# Designing a minibinder for the Mss4-like protein of Trichosporon asahii

Target: MEGYSQADILAALQRQSAAPPPPAKQYKDLDQTDLHDGSENKVNTRKLYCPREGCRAVIVQPGTCELIEAKPDLLPREDGSPFAPTEGAYWVVRGGPMAFDNIGYSRAAPEPLHPDTPGNSDGAKHKFLICAECDLGPLGWAYDAPGGKGESYLAADRLKYSHP

Starting binder: MSPFERYRKFFFKINGPFDEEVARLIVEAILEKYGIEGERRMDVYERKGEDSIEFYFEVEVGDLVYFFDLRYDLEENVVYLSVLIEEKEEQ

None of these binders has been made or assayed, so every structure and outcome is a prediction.

## Round 1: Y7L, F12Y, P17L

In the binder's first strand, Tyr7 packs against the target's Pro97, Met98 and Phe100, and Phe12 against its Leu13. Pro17, in a loop, grazes target Tyr4. In this variant, predicted binding is far weaker than in the starting design, which remains the running best. No reliable pose emerges. Losing the Tyr7 ring may matter, but the swaps cannot be separated.

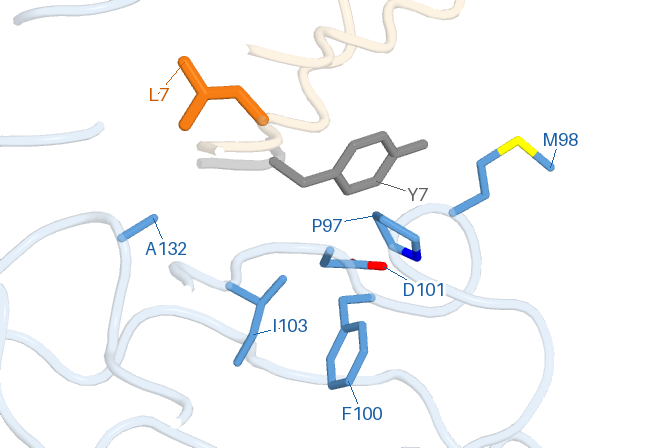
Y7L laid onto the earlier design's pose near target Pro97, Met98 and Phe100, with the old side chain gray, the new one orange and target residues blue. Only one of the repeated predictions is pictured each time, with dashes for its possible hydrogen bonds; the description keeps to bonds found in a majority of the models.

## Round 2: K9A

Binder Lys9 hydrogen-bonds to the backbone of target Met98, and both pairs backbones with and packs against Asp101. Carrying K9A, the binder is predicted to be greatly impaired, with no convincing placement. Alanine can still pair backbones, so the long, positive side chain probably matters beside this acidic residue.

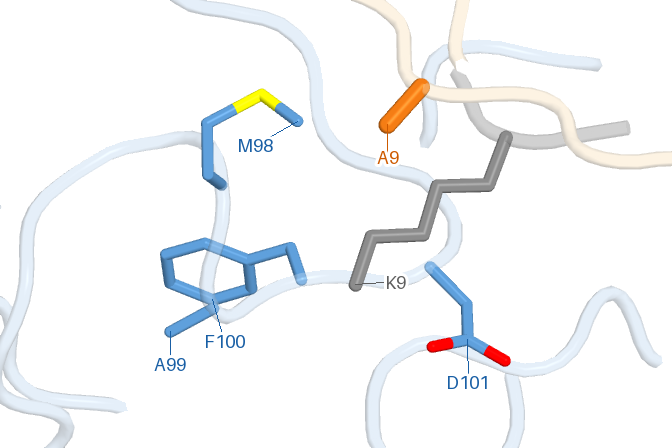
K9A beside target Met98 and Asp101.

## Round 3: E5P, E28R

Binder Glu5 pairs backbones with target Tyr105 and forms a salt bridge with Lys127. Glu28, in the first helix, rests on target Gln6. The predicted effect on complex formation is about nil, and the running best stands. Pro5 keeps a backbone bond and packing with Tyr105, while Arg28 only brushes Gln6. The salt bridge goes, as does Lys9's bond to target Met98, suggesting that neither is essential.

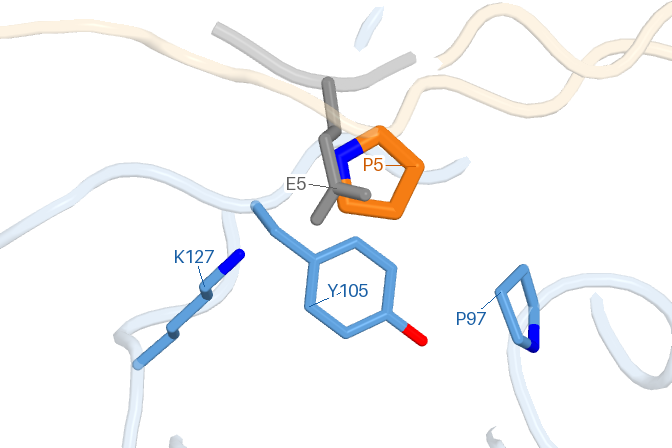
E5P near target Tyr105 and Lys127.

## Round 4: F10H

Phe10, on the binder's first strand, packs against Leu13 of the target's N-terminal helix. In the F10H variant, modelled binding is weaker than in the running best, and the pose is uncertain. Polar histidine is probably a poorer partner for leucine.

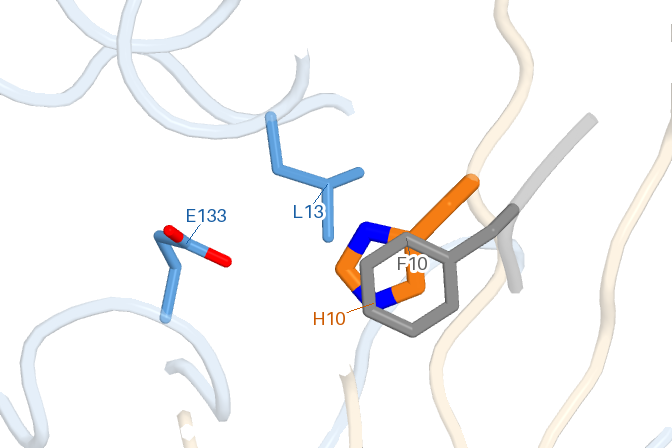
F10H near target Leu13 and Glu133.

## Round 5: E5Y, K9Q, L25Y

Binder Glu5 and Lys9 meet the target around Tyr105 and Asp101, and helical Leu25 touches its Ser5 and Gln6. Carrying these swaps, the binder is expected to bind less well and has no dependable pose. Losing the lysine's charge would fit round 2, though either bulky tyrosine could contribute.

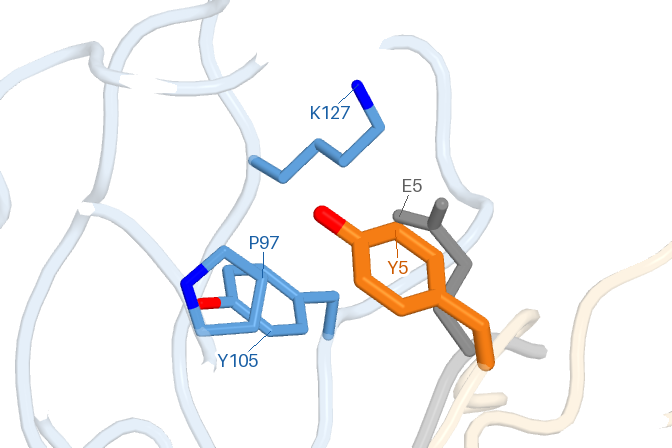
E5Y near target Tyr105 and Lys127.

## Round 6: M1N, F10V, N15K

Binder Met1 nestles among target Ser106, Phe128, Ile130 and Pro138. Phe10 covers target Leu13, and loop residue Asn15 skims target Tyr4. The computed consequence is a loss of binding, with the geometry unresolved. Polar asparagine and small valine may both cover their greasy patches poorly.

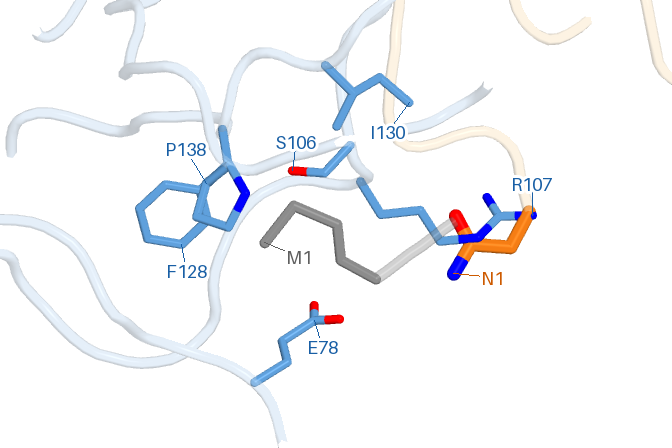
M1N laid onto the earlier design's pose near target Phe128, Ile130 and Pro138.

## Round 7: R8D

Arg8, on the binder's first strand, lies against target Asn102 and Ala132 and forms a salt bridge with Glu133. In the R8D variant, predicted binding is weaker, and no trustworthy complex appears. Reversing the charge likely turns attraction to Glu133 into repulsion.

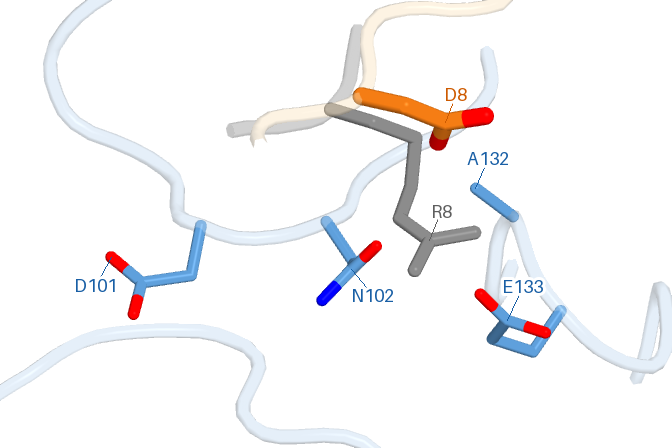
R8D near target Asn102, Ala132 and Glu133.

## Round 8: F4V, K33F

Binder Phe4 pairs backbones with target Tyr105 and leans on Ser106, Arg107 and Lys127. Lys33, in the first helix, hardly reaches target Leu10 and Ser17. Carrying both swaps, the binder improves in predicted binding and becomes the running best. Val4 retains the pairing and the Arg107 contact, while Phe33 spreads over target Leu10, Leu13, Gln14 and Ser17. Covering those leucines plausibly drives the gain, though neither swap is tried alone.

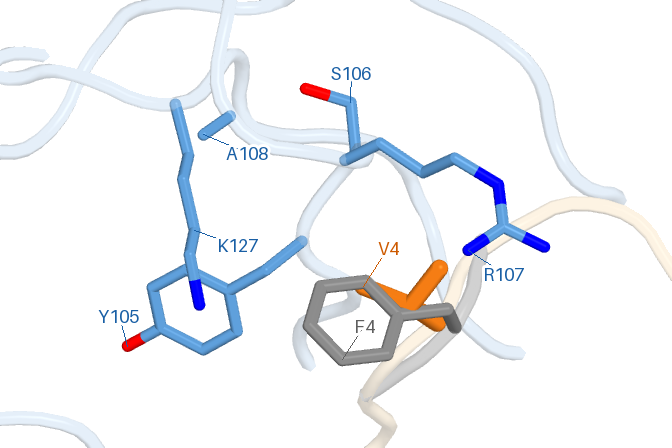
F4V near target Tyr105, Ser106 and Arg107.

## Round 9: A29D, F33K

Binder Ala29 sits against target Ile9 and Leu10, one helical turn from the new Phe33. The predicted result is a large loss, with no credible pose. Lys33 was tolerated in the starting design, so placing aspartate against hydrophobic side chains probably adds to the cost of removing the ring.

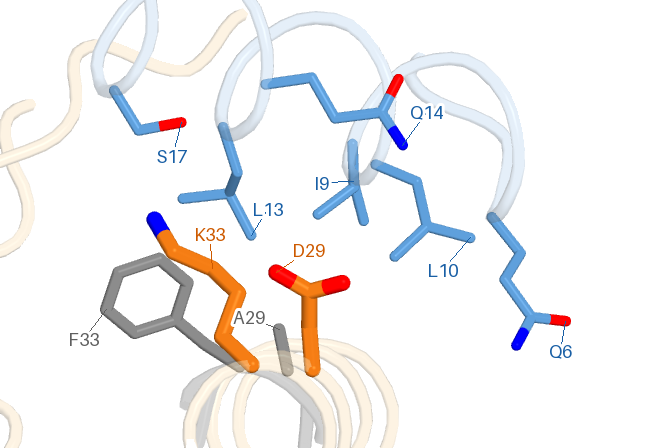
A29D and F33K facing target Ile9, Leu10 and Leu13.

## Round 10: E5D, A29G, F33Y

Binder Glu5 bridges to target Lys127, while Ala29 and Phe33 cover the target's helix. In this variant, computed binding is weaker than in the running best. Asp5 preserves the glutamate's contacts, but Gly29 makes only glancing ones, and Tyr33 keeps target Leu10 and Leu13 while losing Gln14 and Ser17. Looser helix packing may outweigh the contacts gained elsewhere.

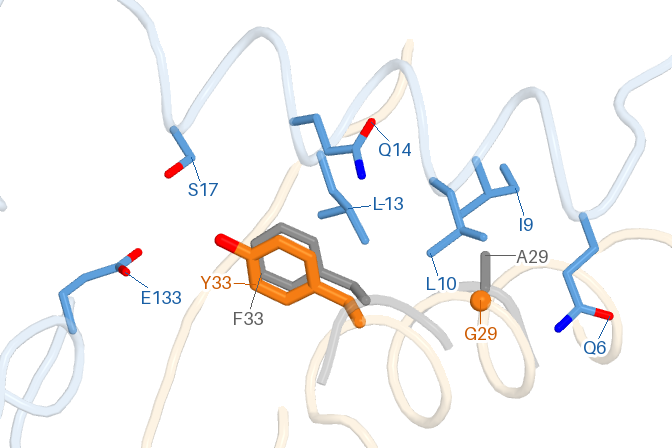
F33Y and A29G facing target Ile9, Leu10, Leu13 and Gln14.

## Round 11: E5Q, Y7P, K13R

Binder Glu5 and Tyr7 pair backbones with target Tyr105 and Ile103, and the backbone of Lys13 bonds to target Tyr4. Carrying these swaps, the binder is predicted to be severely impaired and cannot be placed reliably. Pro7 is a likely cause, since it lacks both the aromatic ring and the amide hydrogen used in strand pairing.

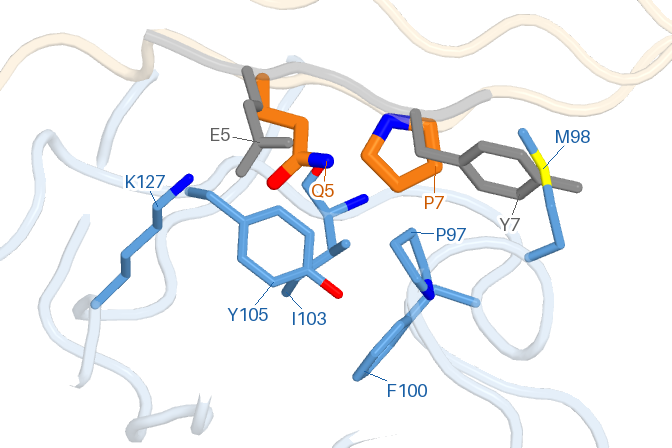
Y7P and E5Q near target Met98, Ile103 and Tyr105.

## Round 12: I14V, E32L, F33V

Binder loop residue Ile14 contacts target Tyr4. Glu32 hydrogen-bonds to target Gln6 and touches Leu10, beside the broad Phe33 patch. The modelled effect is a loss of binding. Val14 still packs against Tyr4 but drops a backbone bond, Leu32 loses the Gln6 bond, and Val33 scarcely reaches the target's leucines. The result again suggests that position 33 needs bulk.

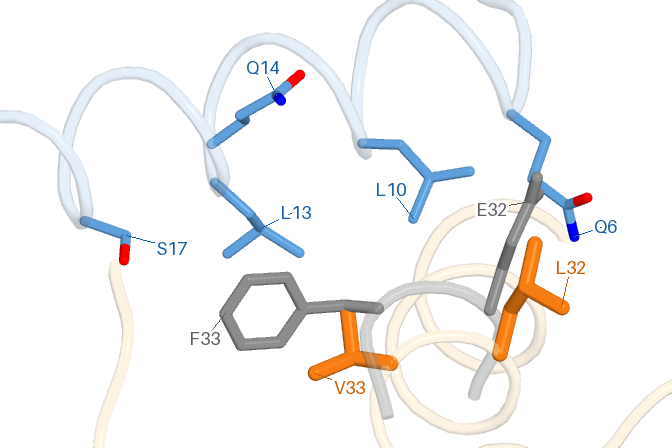
F33V and E32L facing target Gln6, Leu10 and Leu13.

## Round 13: F11Q

Phe11, on the binder's first strand, has no lasting contact with the target. In the F11Q variant, predicted binding is stronger, making it the running best. Gln11 makes no steady contact either, so the contacts leave this gain unexplained.

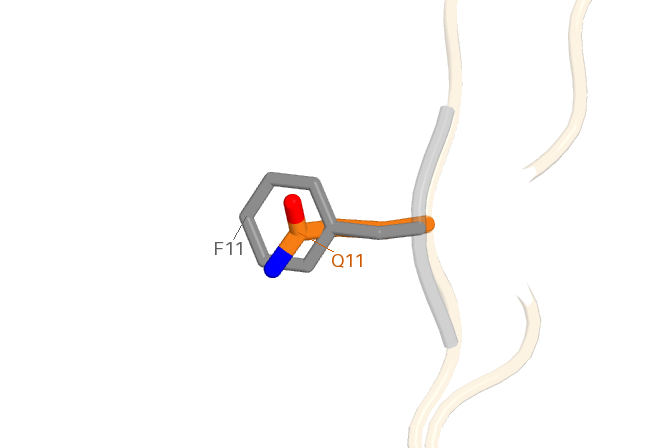
F11Q, with no target residue close enough to be drawn.

## Round 14: R6K, Y7H, E32L

Binder Arg6 touches target Ala132 and forms a salt bridge with Asp135. Tyr7 lies on the target's Pro97 patch, and Glu32 bonds to its Gln6. Carrying these swaps, the binder falls behind the running best in predicted binding. Lys6 keeps the salt bridge, and His7 adds bonds to the backbone of target Pro97 and Phe100 while losing packing on Phe100. Leu32 again forfeits the Gln6 bond, one possible cause.

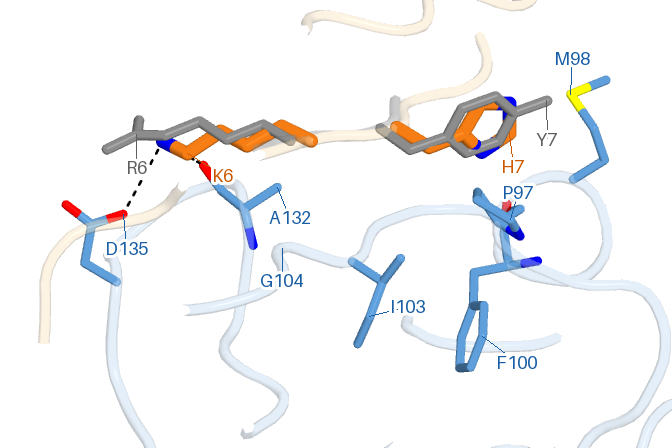
Y7H and R6K near target Pro97, Phe100, Ala132 and Asp135.

## Round 15: M1L, F12L, V22L

Binder Met1 now touches target Glu78, Phe128, Ile130 and Pro138. Phe12 meets target Ile9 and Leu13, and helical Val22 just reaches target Tyr4. The predicted consequence is a gain, and this variant becomes the running best. Leu1 keeps the hydrophobic contacts, adds target Ser106 and Gly137, and trades a backbone bond with Asp135 for one with Glu78. Leu12 holds on to target Leu13, and Leu22 packs against Tyr4. A closer fit may explain the gain, but no single swap can be credited.

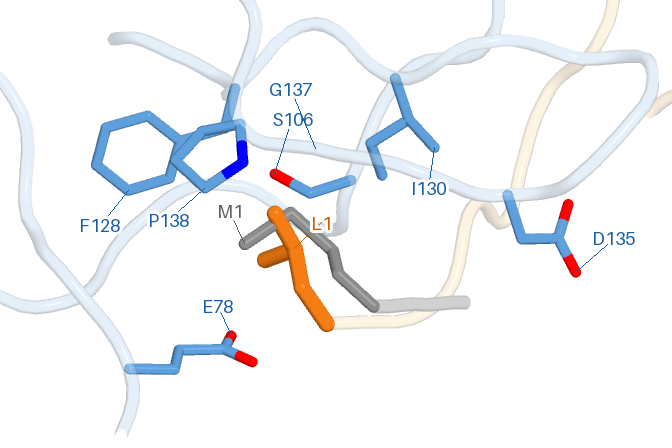
M1L among target Glu78, Phe128, Ile130 and Pro138.

## Round 16: Y7H

Binder Tyr7 still packs against target Pro97, Met98 and Phe100 and pairs with Ile103. In the Y7H variant, predicted binding is about as strong as in the running best, which is retained. His7 keeps the pairing, and its backbone-directed bonds to Pro97 and Phe100 may offset the lost Phe100 packing. This suggests that the loss in round 14 owes more to R6K or E32L.

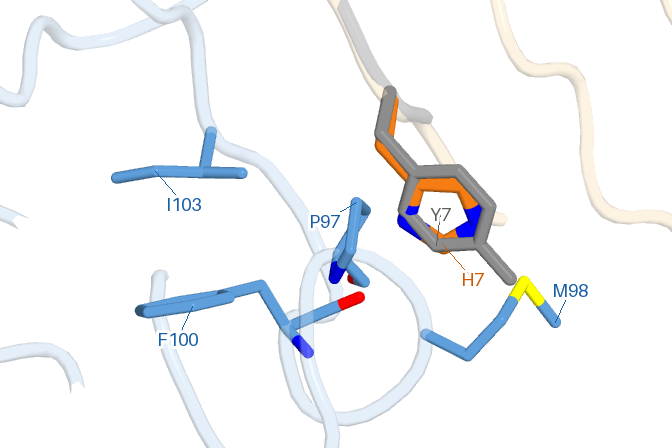
Y7H near target Pro97, Met98, Phe100 and Ile103.

## The resulting design

The overall best comes from round 15. It carries M1L, F4V, F11Q, F12L, V22L and K33F, and its predicted binding is far better than the starting design's.

Sequence: LSPVERYRKFQLKINGPFDEELARLIVEAILEFYGIEGERRMDVYERKGEDSIEFYFEVEVGDLVYFFDLRYDLEENVVYLSVLIEEKEEQ

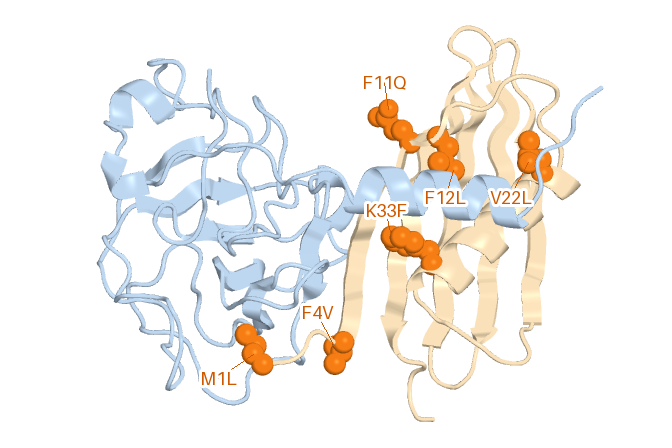
The whole final complex, with the target pale blue, the binder pale orange and side chains that differ from the start as orange spheres.

## What this target wants

The predictions favor a binder strand that pairs with target Asp101, Ile103 and Tyr105. Along it, they favor a ring at binder position 7, either tyrosine or histidine, with lysine at 9 beside target Asp101 and arginines at 6 and 8 facing target Asp135 and Glu133. Position 5 appears more tolerant, and glutamine is preferred to phenylalanine at 11.

They also favor hydrophobic cover for the target's helix at Ile9, Leu10 and Leu13, supplied by binder Phe10, Leu12, Ala29 and Phe33, with Glu32 bonding to target Gln6. Binder Leu1 suits the patch at target Phe128 and Ile130, and Leu22 reaches target Tyr4.

The clearest swaps to avoid are alanine at binder position 9, aspartate at 8 and histidine at 10. On evidence from combined swaps, the predictions also disfavor proline or leucine at 7, asparagine at 1, aspartate or glycine at 29, leucine at 32, and small or charged side chains at 33.